The target is a ribbon-helix-helix domain-containing protein from Gammaproteobacteria.

Target sequence: MMLKRYLEQRHIDLDSGRSCLALEREYWQALEVLAYEDGWNNWRDFFYMRVLPDKPEDISLASHVRKMVTVFLFDEFDERRSSVGTVTHFQ

Starting minibinder sequence: SEEEEEEELAKETYLLFAKFAREKKANGGKTSVSKKKVRALHAFIKALLPNLPDQLNELYSEGLLSDEDVELIKAGGAQAPKDAEEAAAEAQQ

Predicted complex (target, then binder):
Amino acid sequence: MMLKRYLEQRHIDLDSGRSCLALEREYWQALEVLAYEDGWNNWRDFFYMRVLPDKPEDISLASHVRKMVTVFLFDEFDERRSSVGTVTHFQ
Amino acid sequence: SEEEEEEELAKETYLLFAKFAREKKANGGKTSVSKKKVRALHAFIKALLPNLPDQLNELYSEGLLSDEDVELIKAGGAQAPKDAEEAAAEAQQ
């Protein structure tokens, strides 16, 4: 399981309490880029405002985050898909 | 199950990168995606290719990626920069 050996952990605050989210380094770096490009001061604000609210009940947080980061990274070159990503622009 | 989710996401990522790369090539090497995001996409593929190569081969064997798509993905993984965060910092000048 080579991919799991690159997991980095960061603390997050959920309604259920403090939790630890483990993601590959590339996903953390992408979160920071996405946050900057969308006008947020840091990745945490982007995560709490744009990523966490859309999490379905039946998937893990890590899986949801990985999926959302992938979608957001590719969204700008496909205008039909980007409507969701541009509906809420919070500053 | 977690392994299956990672494998499925890798396939989706390969497909999305192929689409991005084809559109960029068709547009004379230009893209509406910001330089910071382009560098992040390349870093992502660079990490993905050595860790989950079977998913790329599977998509190709299933006919979901063309020969050109595979070449574009592999070329995307060979390009610098090594660190999308470092590249993003430089673009802020």

All structures and binding outcomes here are predicted by a computer model, not measured.

Problem. Phe17, in the binder's first helix, only grazes target Phe74. What does Phe17→Tyr do?

Solution. Predicted binding is improved, and this mutant becomes the baseline. Tyr17 rests against Phe74, suggesting that the added hydroxyl helps seat the ring against its aromatic partner.

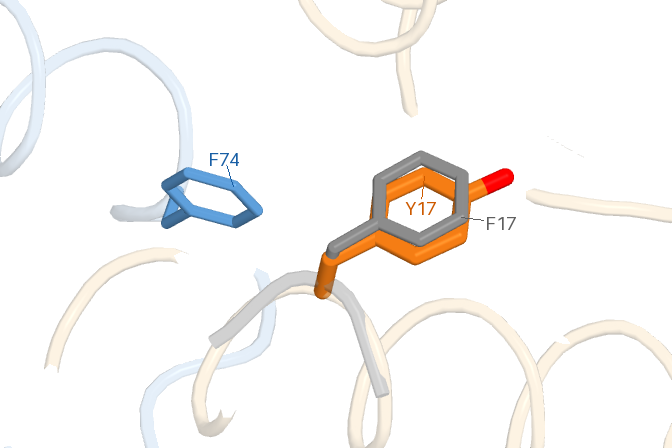
Phe17→Tyr beside target Phe74, with the old side chain gray, the new one orange and target residues blue. In every panel, a dashed line is a polar contact in that particular model; the text counts only contacts that most of the models share.

Problem. Further along that helix, Phe20 lies against target Phe77. How does Phe20→Val fare?

Solution. Predicted affinity falls, so Phe20 stays. Valine hardly reaches Phe77, the binder shifts, and salt bridges to target Arg66 and Lys67 disappear, as does Tyr17's packing. The larger ring probably helps hold the helix in place.

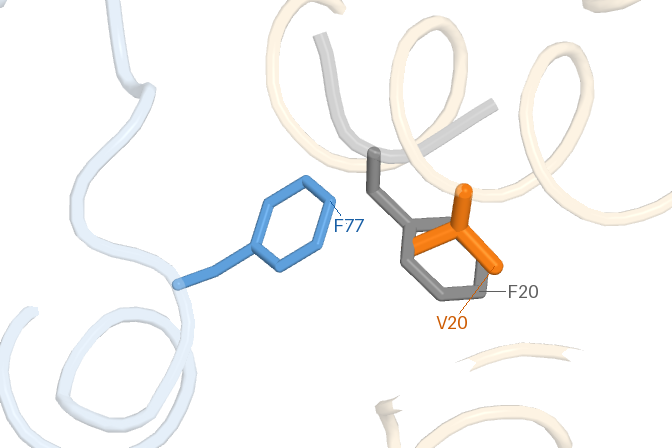
Phe20→Val beside target Phe77.

Problem. Glu6, in the binder's first helix, forms a salt bridge with target Arg66 but lies near the target's negative Glu24. What follows from Glu6→Met?

Solution. Predicted binding is essentially unchanged, and the baseline stands. Methionine leans on Arg66, so new packing and relief from repulsion may offset the lost salt bridge.

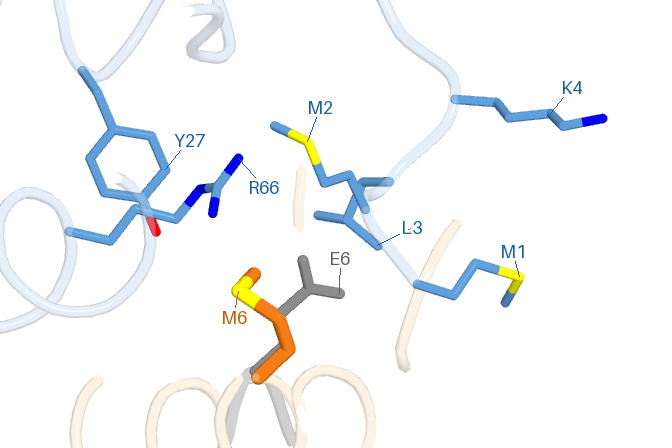
Glu6→Met with target residues including Tyr27 and Arg66.

Problem. Binder Tyr17 contacts target Phe74. What happens with Tyr17→Leu?

Solution. The mutant is far less likely to bind, by the model, and is dropped. No reliable binding arrangement emerges. Hydrophobicity alone seems insufficient here, perhaps because leucine lacks the ring's reach and flat face.

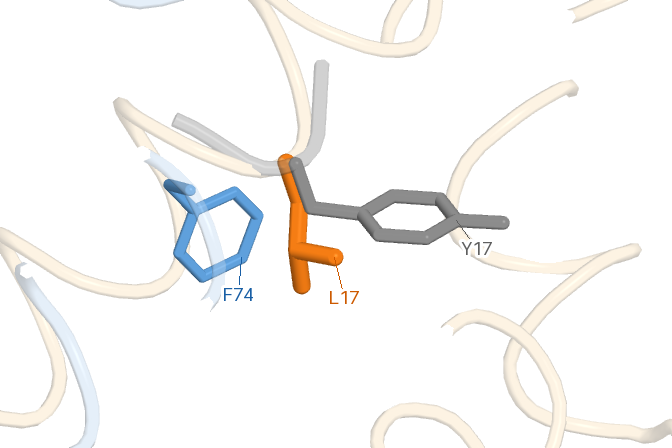
Tyr17→Leu laid onto the earlier design's pose, beside target Phe74.

Problem. Ala47, in the binder's second helix, touches target Glu26. What is the effect of Ala47→Asp?

Solution. It is predicted to impair binding, so alanine stays. Aspartate pairs with target Arg5 but brings negative charge close to Glu26, while binder Glu6 loses its bridge to target Arg66. These costs apparently outweigh the new attraction.

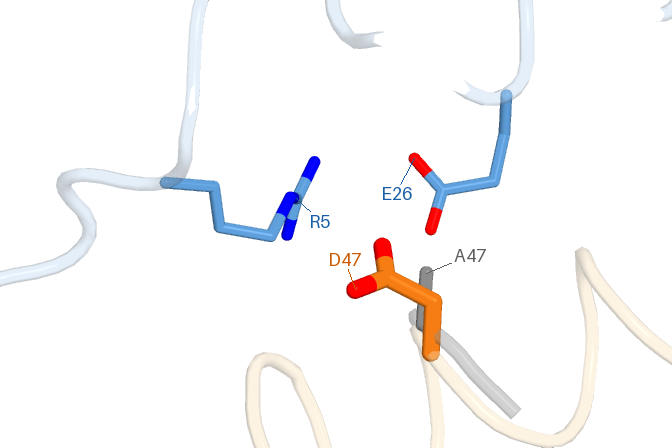
Ala47→Asp with target Arg5 and Glu26.

Problem. In the binder's first helix, Leu9 nestles against target Arg66, Lys67 and Thr70, while Glu23 brushes target Phe77. How do Leu9→Arg and Glu23→Val fare together?

Solution. Predicted affinity falls sharply, and neither is kept. Arg9 still touches Arg66, bringing positive charges together, and Val23 has no lasting contact. Repulsion is a plausible cause, though the two mutations are not tested separately.

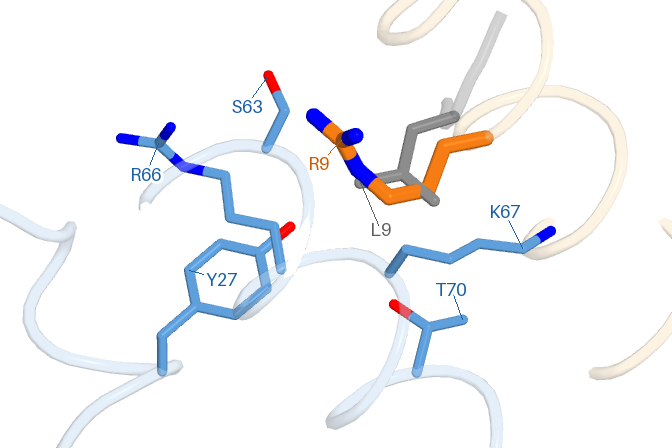
Leu9→Arg with target residues including Arg66, Lys67 and Thr70.

Problem. Leu9→Met keeps a hydrophobic binder side chain facing target Arg66, Lys67 and Thr70. What results?

Solution. Predicted binding is greatly reduced, and leucine stays. The model cannot place this mutant with confidence. The site may depend on leucine's branched shape, which flexible, unbranched methionine does not reproduce.

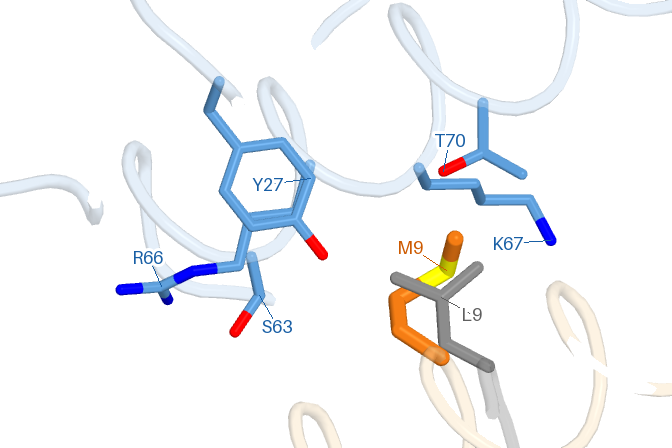
Leu9→Met with target residues including Arg66, Lys67 and Thr70.

Problem. What about Leu9→Val, which offers the same target patch a smaller branched side chain?

Solution. It is strongly disfavored by the calculation and discarded. The bound position is uncertain, but valine, one carbon shorter, may fail to reach the nonpolar stems of target Arg66 and Lys67. It also suits helices less well.

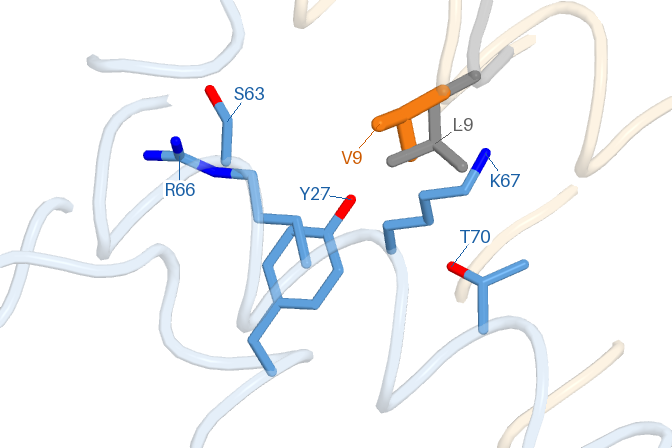
Leu9→Val with target residues including Arg66, Lys67 and Thr70.

Problem. Ser34, in a binder loop, hydrogen-bonds to target Glu37. What happens when Ser34→Lys accompanies Leu9→Tyr at the patch around target Arg66?

Solution. Predicted affinity falls steeply, and the baseline stands. No dependable complex is modelled. Tyrosine may be too bulky for leucine's place, though losing serine's hydrogen bond could also contribute.

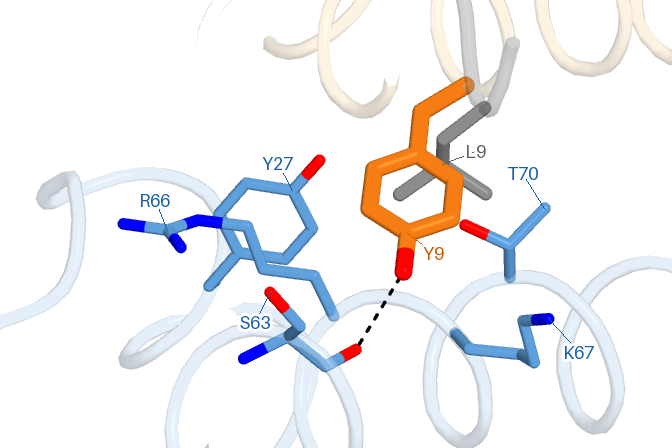
Leu9→Tyr with target residues including Arg66, Lys67 and Thr70.

Problem. Leu16, in the binder's first helix, sits against target Phe74. What does Leu16→Tyr do?

Solution. Predicted binding is reduced, so leucine is retained. Tyr16 still meets Phe74, but the binder moves. Its Lys19 gains a salt bridge to target Glu76, while its Tyr17 and Phe20 lose their aromatic partners. The extra ring may crowd its neighbours off the target.

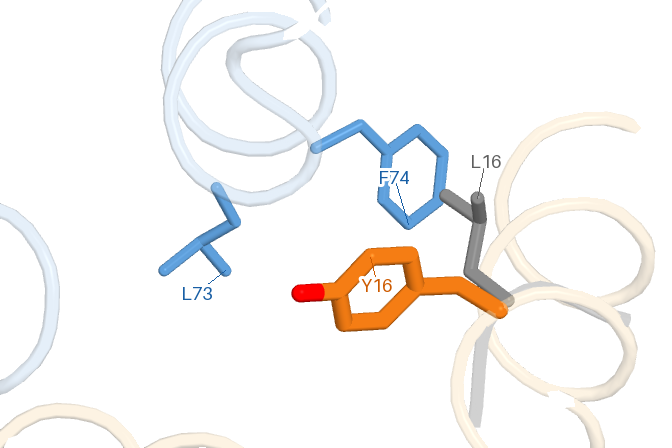
Leu16→Tyr with target Leu73 and Phe74, the old binder laid onto the new pose.

Problem. Ala84, in the binder's fifth helix, touches target Arg25. How does Ala84→Ile compare?

Solution. Predicted affinity is about level, and the mutation is not adopted. Isoleucine makes no persistent target contact, suggesting that the contact with Arg25 matters little.

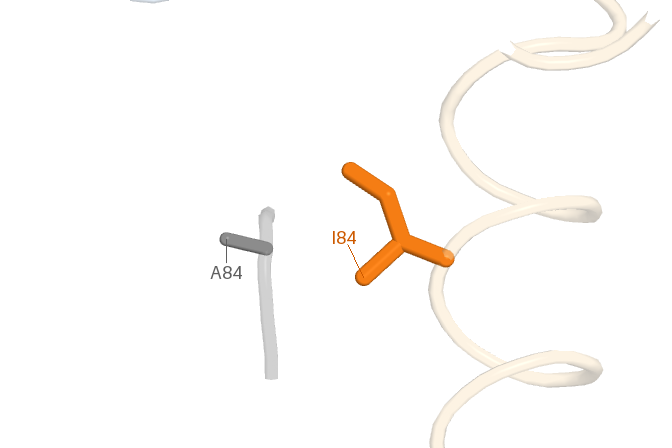
Ala84→Ile, the old binder laid onto the new pose, with no target residue near enough to draw.

Problem. Leu9→Asp puts a negative charge where binder Leu9 meets target Thr70 and the positive Arg66 and Lys67. What is the outcome?

Solution. The mutation is predicted to impair binding severely and is rejected. The model finds no convincing placement. As with the other replacements for Leu9, the likely lesson is that a close nonpolar fit matters here, even among charged target residues.

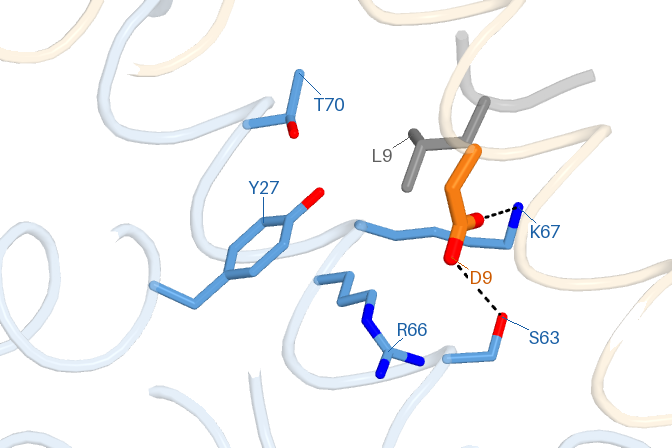
Leu9→Asp with target residues including Arg66, Lys67 and Thr70.

Problem. Asn51, at the end of the binder's second helix, contacts target Met2 and Leu3. What comes of Asn51→Met?

Solution. By the model, this mutant is less likely to bind, so asparagine stays. Met51 only skims target Leu3 and Arg5, and binder Lys37, Ala40 and Phe44 lose some packing. The longer side chain may unsettle how this helix lies on the target.

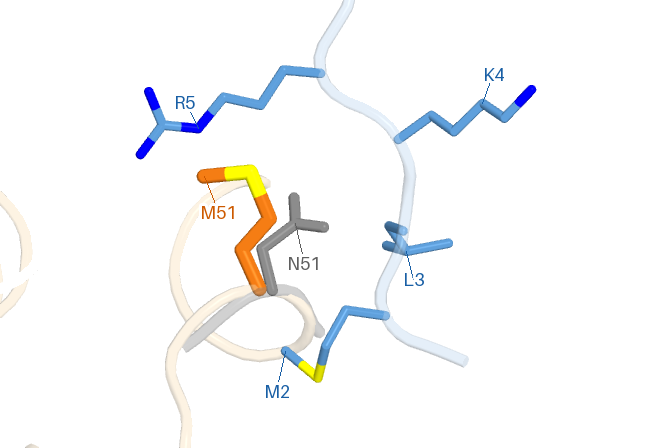
Asn51→Met with target Met2, Leu3, Lys4 and Arg5.

Problem. Leu41, in the binder's second helix, presses against target Leu73 and Phe74. How does Leu41→Met fare?

Solution. Predicted affinity rises, giving a new baseline. Met41 keeps the same partners, and binder Glu6 loses its bridge to target Arg66, so the contacts do not explain the gain. Methionine's flexibility may allow a closer fit.

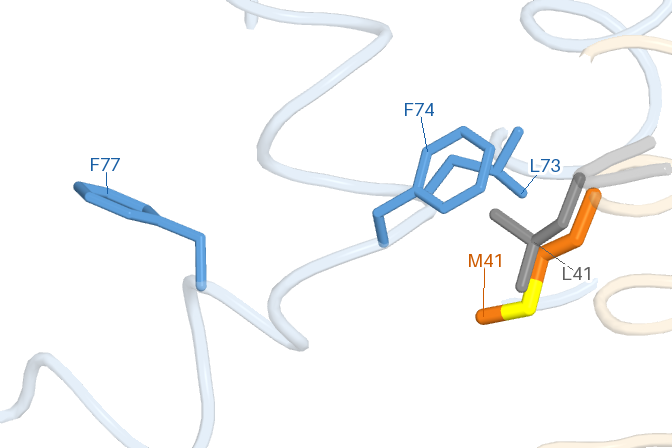
Leu41→Met with target Leu73, Phe74 and Phe77.

Problem. In the binder's first helix, Glu7 has no stable target contact, while Tyr17 meets target Phe74. What do Glu7→Thr and Tyr17→Thr do together?

Solution. The pair is disfavored by the calculation and set aside. Thr7 also lacks a steady partner, and Thr17 scarcely reaches Phe74. Losing the ring is the likelier cause, although an effect at position 7 cannot be excluded.

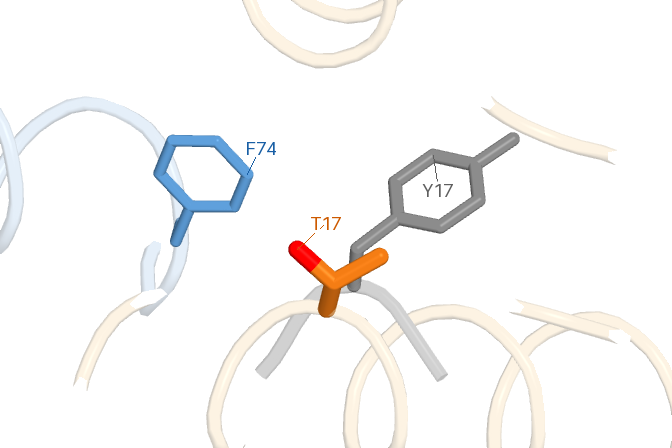
Tyr17→Thr beside target Phe74.

Problem. Binder Met41 now lies against target Leu73 and Phe74. What follows from Met41→Gly?

Solution. Predicted binding is reduced, and methionine remains. Glycine makes only glancing contact with those residues. Removing the side chain probably leaves a gap in the hydrophobic packing and may loosen the helix.

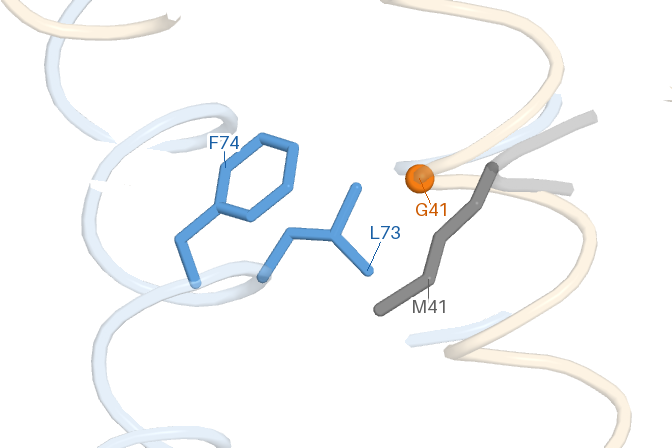
Met41→Gly with target Leu73 and Phe74.

Problem. Binder Glu6 sits near the like-charged target Glu24, and binder Ala47 touches target Glu26. What happens with Glu6→Met plus Ala47→Met?

Solution. Together they are predicted to improve binding, and both enter the baseline. Met6 lies along target Arg66 and Met47 along Glu26, plausibly providing packing without repulsion. Glu6→Met alone is neutral on an earlier baseline, but there it sacrifices a salt bridge, so neither mutation can take sole credit.

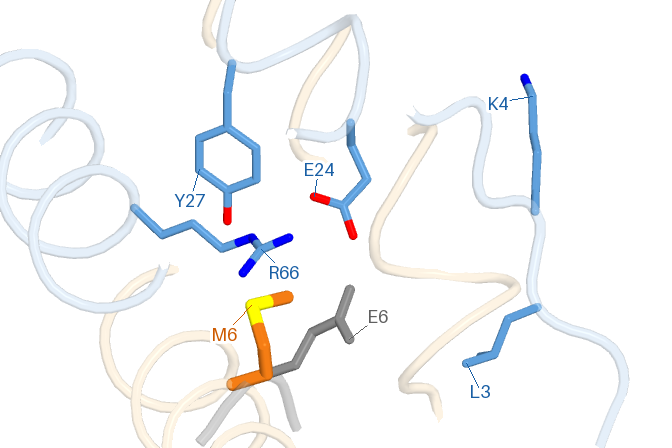
Glu6→Met with target residues including Glu24, Tyr27 and Arg66.

Problem. Pro50, late in the binder's second helix, lightly brushes target Met2. What is the effect of Pro50→Glu?

Solution. It is favored by the calculation and kept. Glu50 has no consistent target contact, but binder Glu5, Thr13 and Lys36 gain packing against target Ile59, Thr70 and Val33, respectively. Binder Phe44 and Asn51 lose touch with target Phe74 and Leu3. The benefit seems indirect, perhaps because replacing proline relaxes the helix.

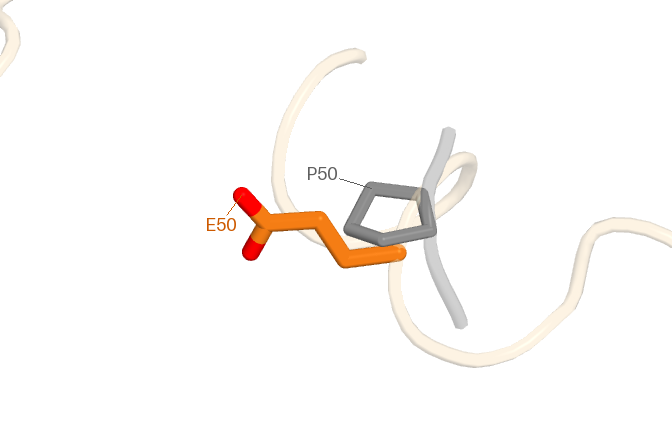
Pro50→Glu, with no target residue near enough to draw.

This last mutant is the best design overall. It carries Phe17→Tyr, Leu41→Met, Glu6→Met, Ala47→Met and Pro50→Glu, with a confidently modelled interface and predicted binding much improved over the start.

Final sequence: SEEEEMEELAKETYLLYAKFAREKKANGGKTSVSKKKVRAMHAFIKMLLENLPDQLNELYSEGLLSDEDVELIKAGGAQAPKDAEEAAAEAQQ

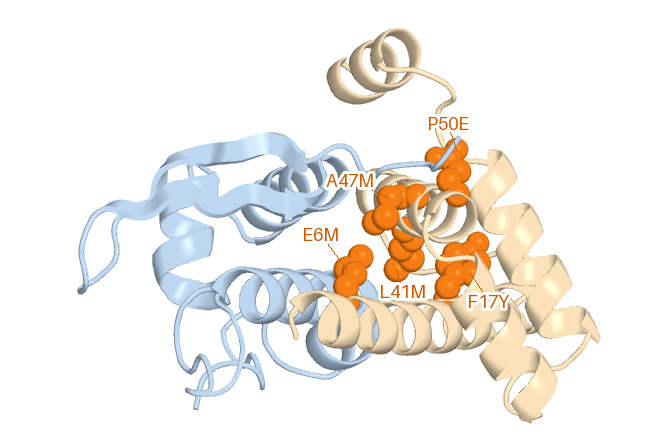
The whole final complex, with the target pale blue, the binder pale orange and side chains that differ from the start as orange spheres.

Against this target, the predictions favor two binder helices bearing well-fitted, largely nonpolar side chains. On the first, position 9 calls for leucine against target Arg66, Lys67 and Thr70. Target Phe74 is best served by leucine at binder position 16 and tyrosine at 17, and phenylalanine is preferred to valine at 20. On the second, Met41 covers target Leu73 and Phe74, while binder Phe44, never varied, reaches target Tyr27, Ala30 and Leu73. Methionines at binder positions 6 and 47 are favored as a pair, as are glutamate over proline at 50 and asparagine over methionine at 51. Around this core, binder Glu2, Glu12 and Lys37 form modelled salt bridges with target Arg66, Lys67 and Glu76.

The predictions argue against replacing binder Leu9, even conservatively, shrinking positions 17, 20 or 41, putting tyrosine at 16, or placing an acid at 47 beside target Glu26.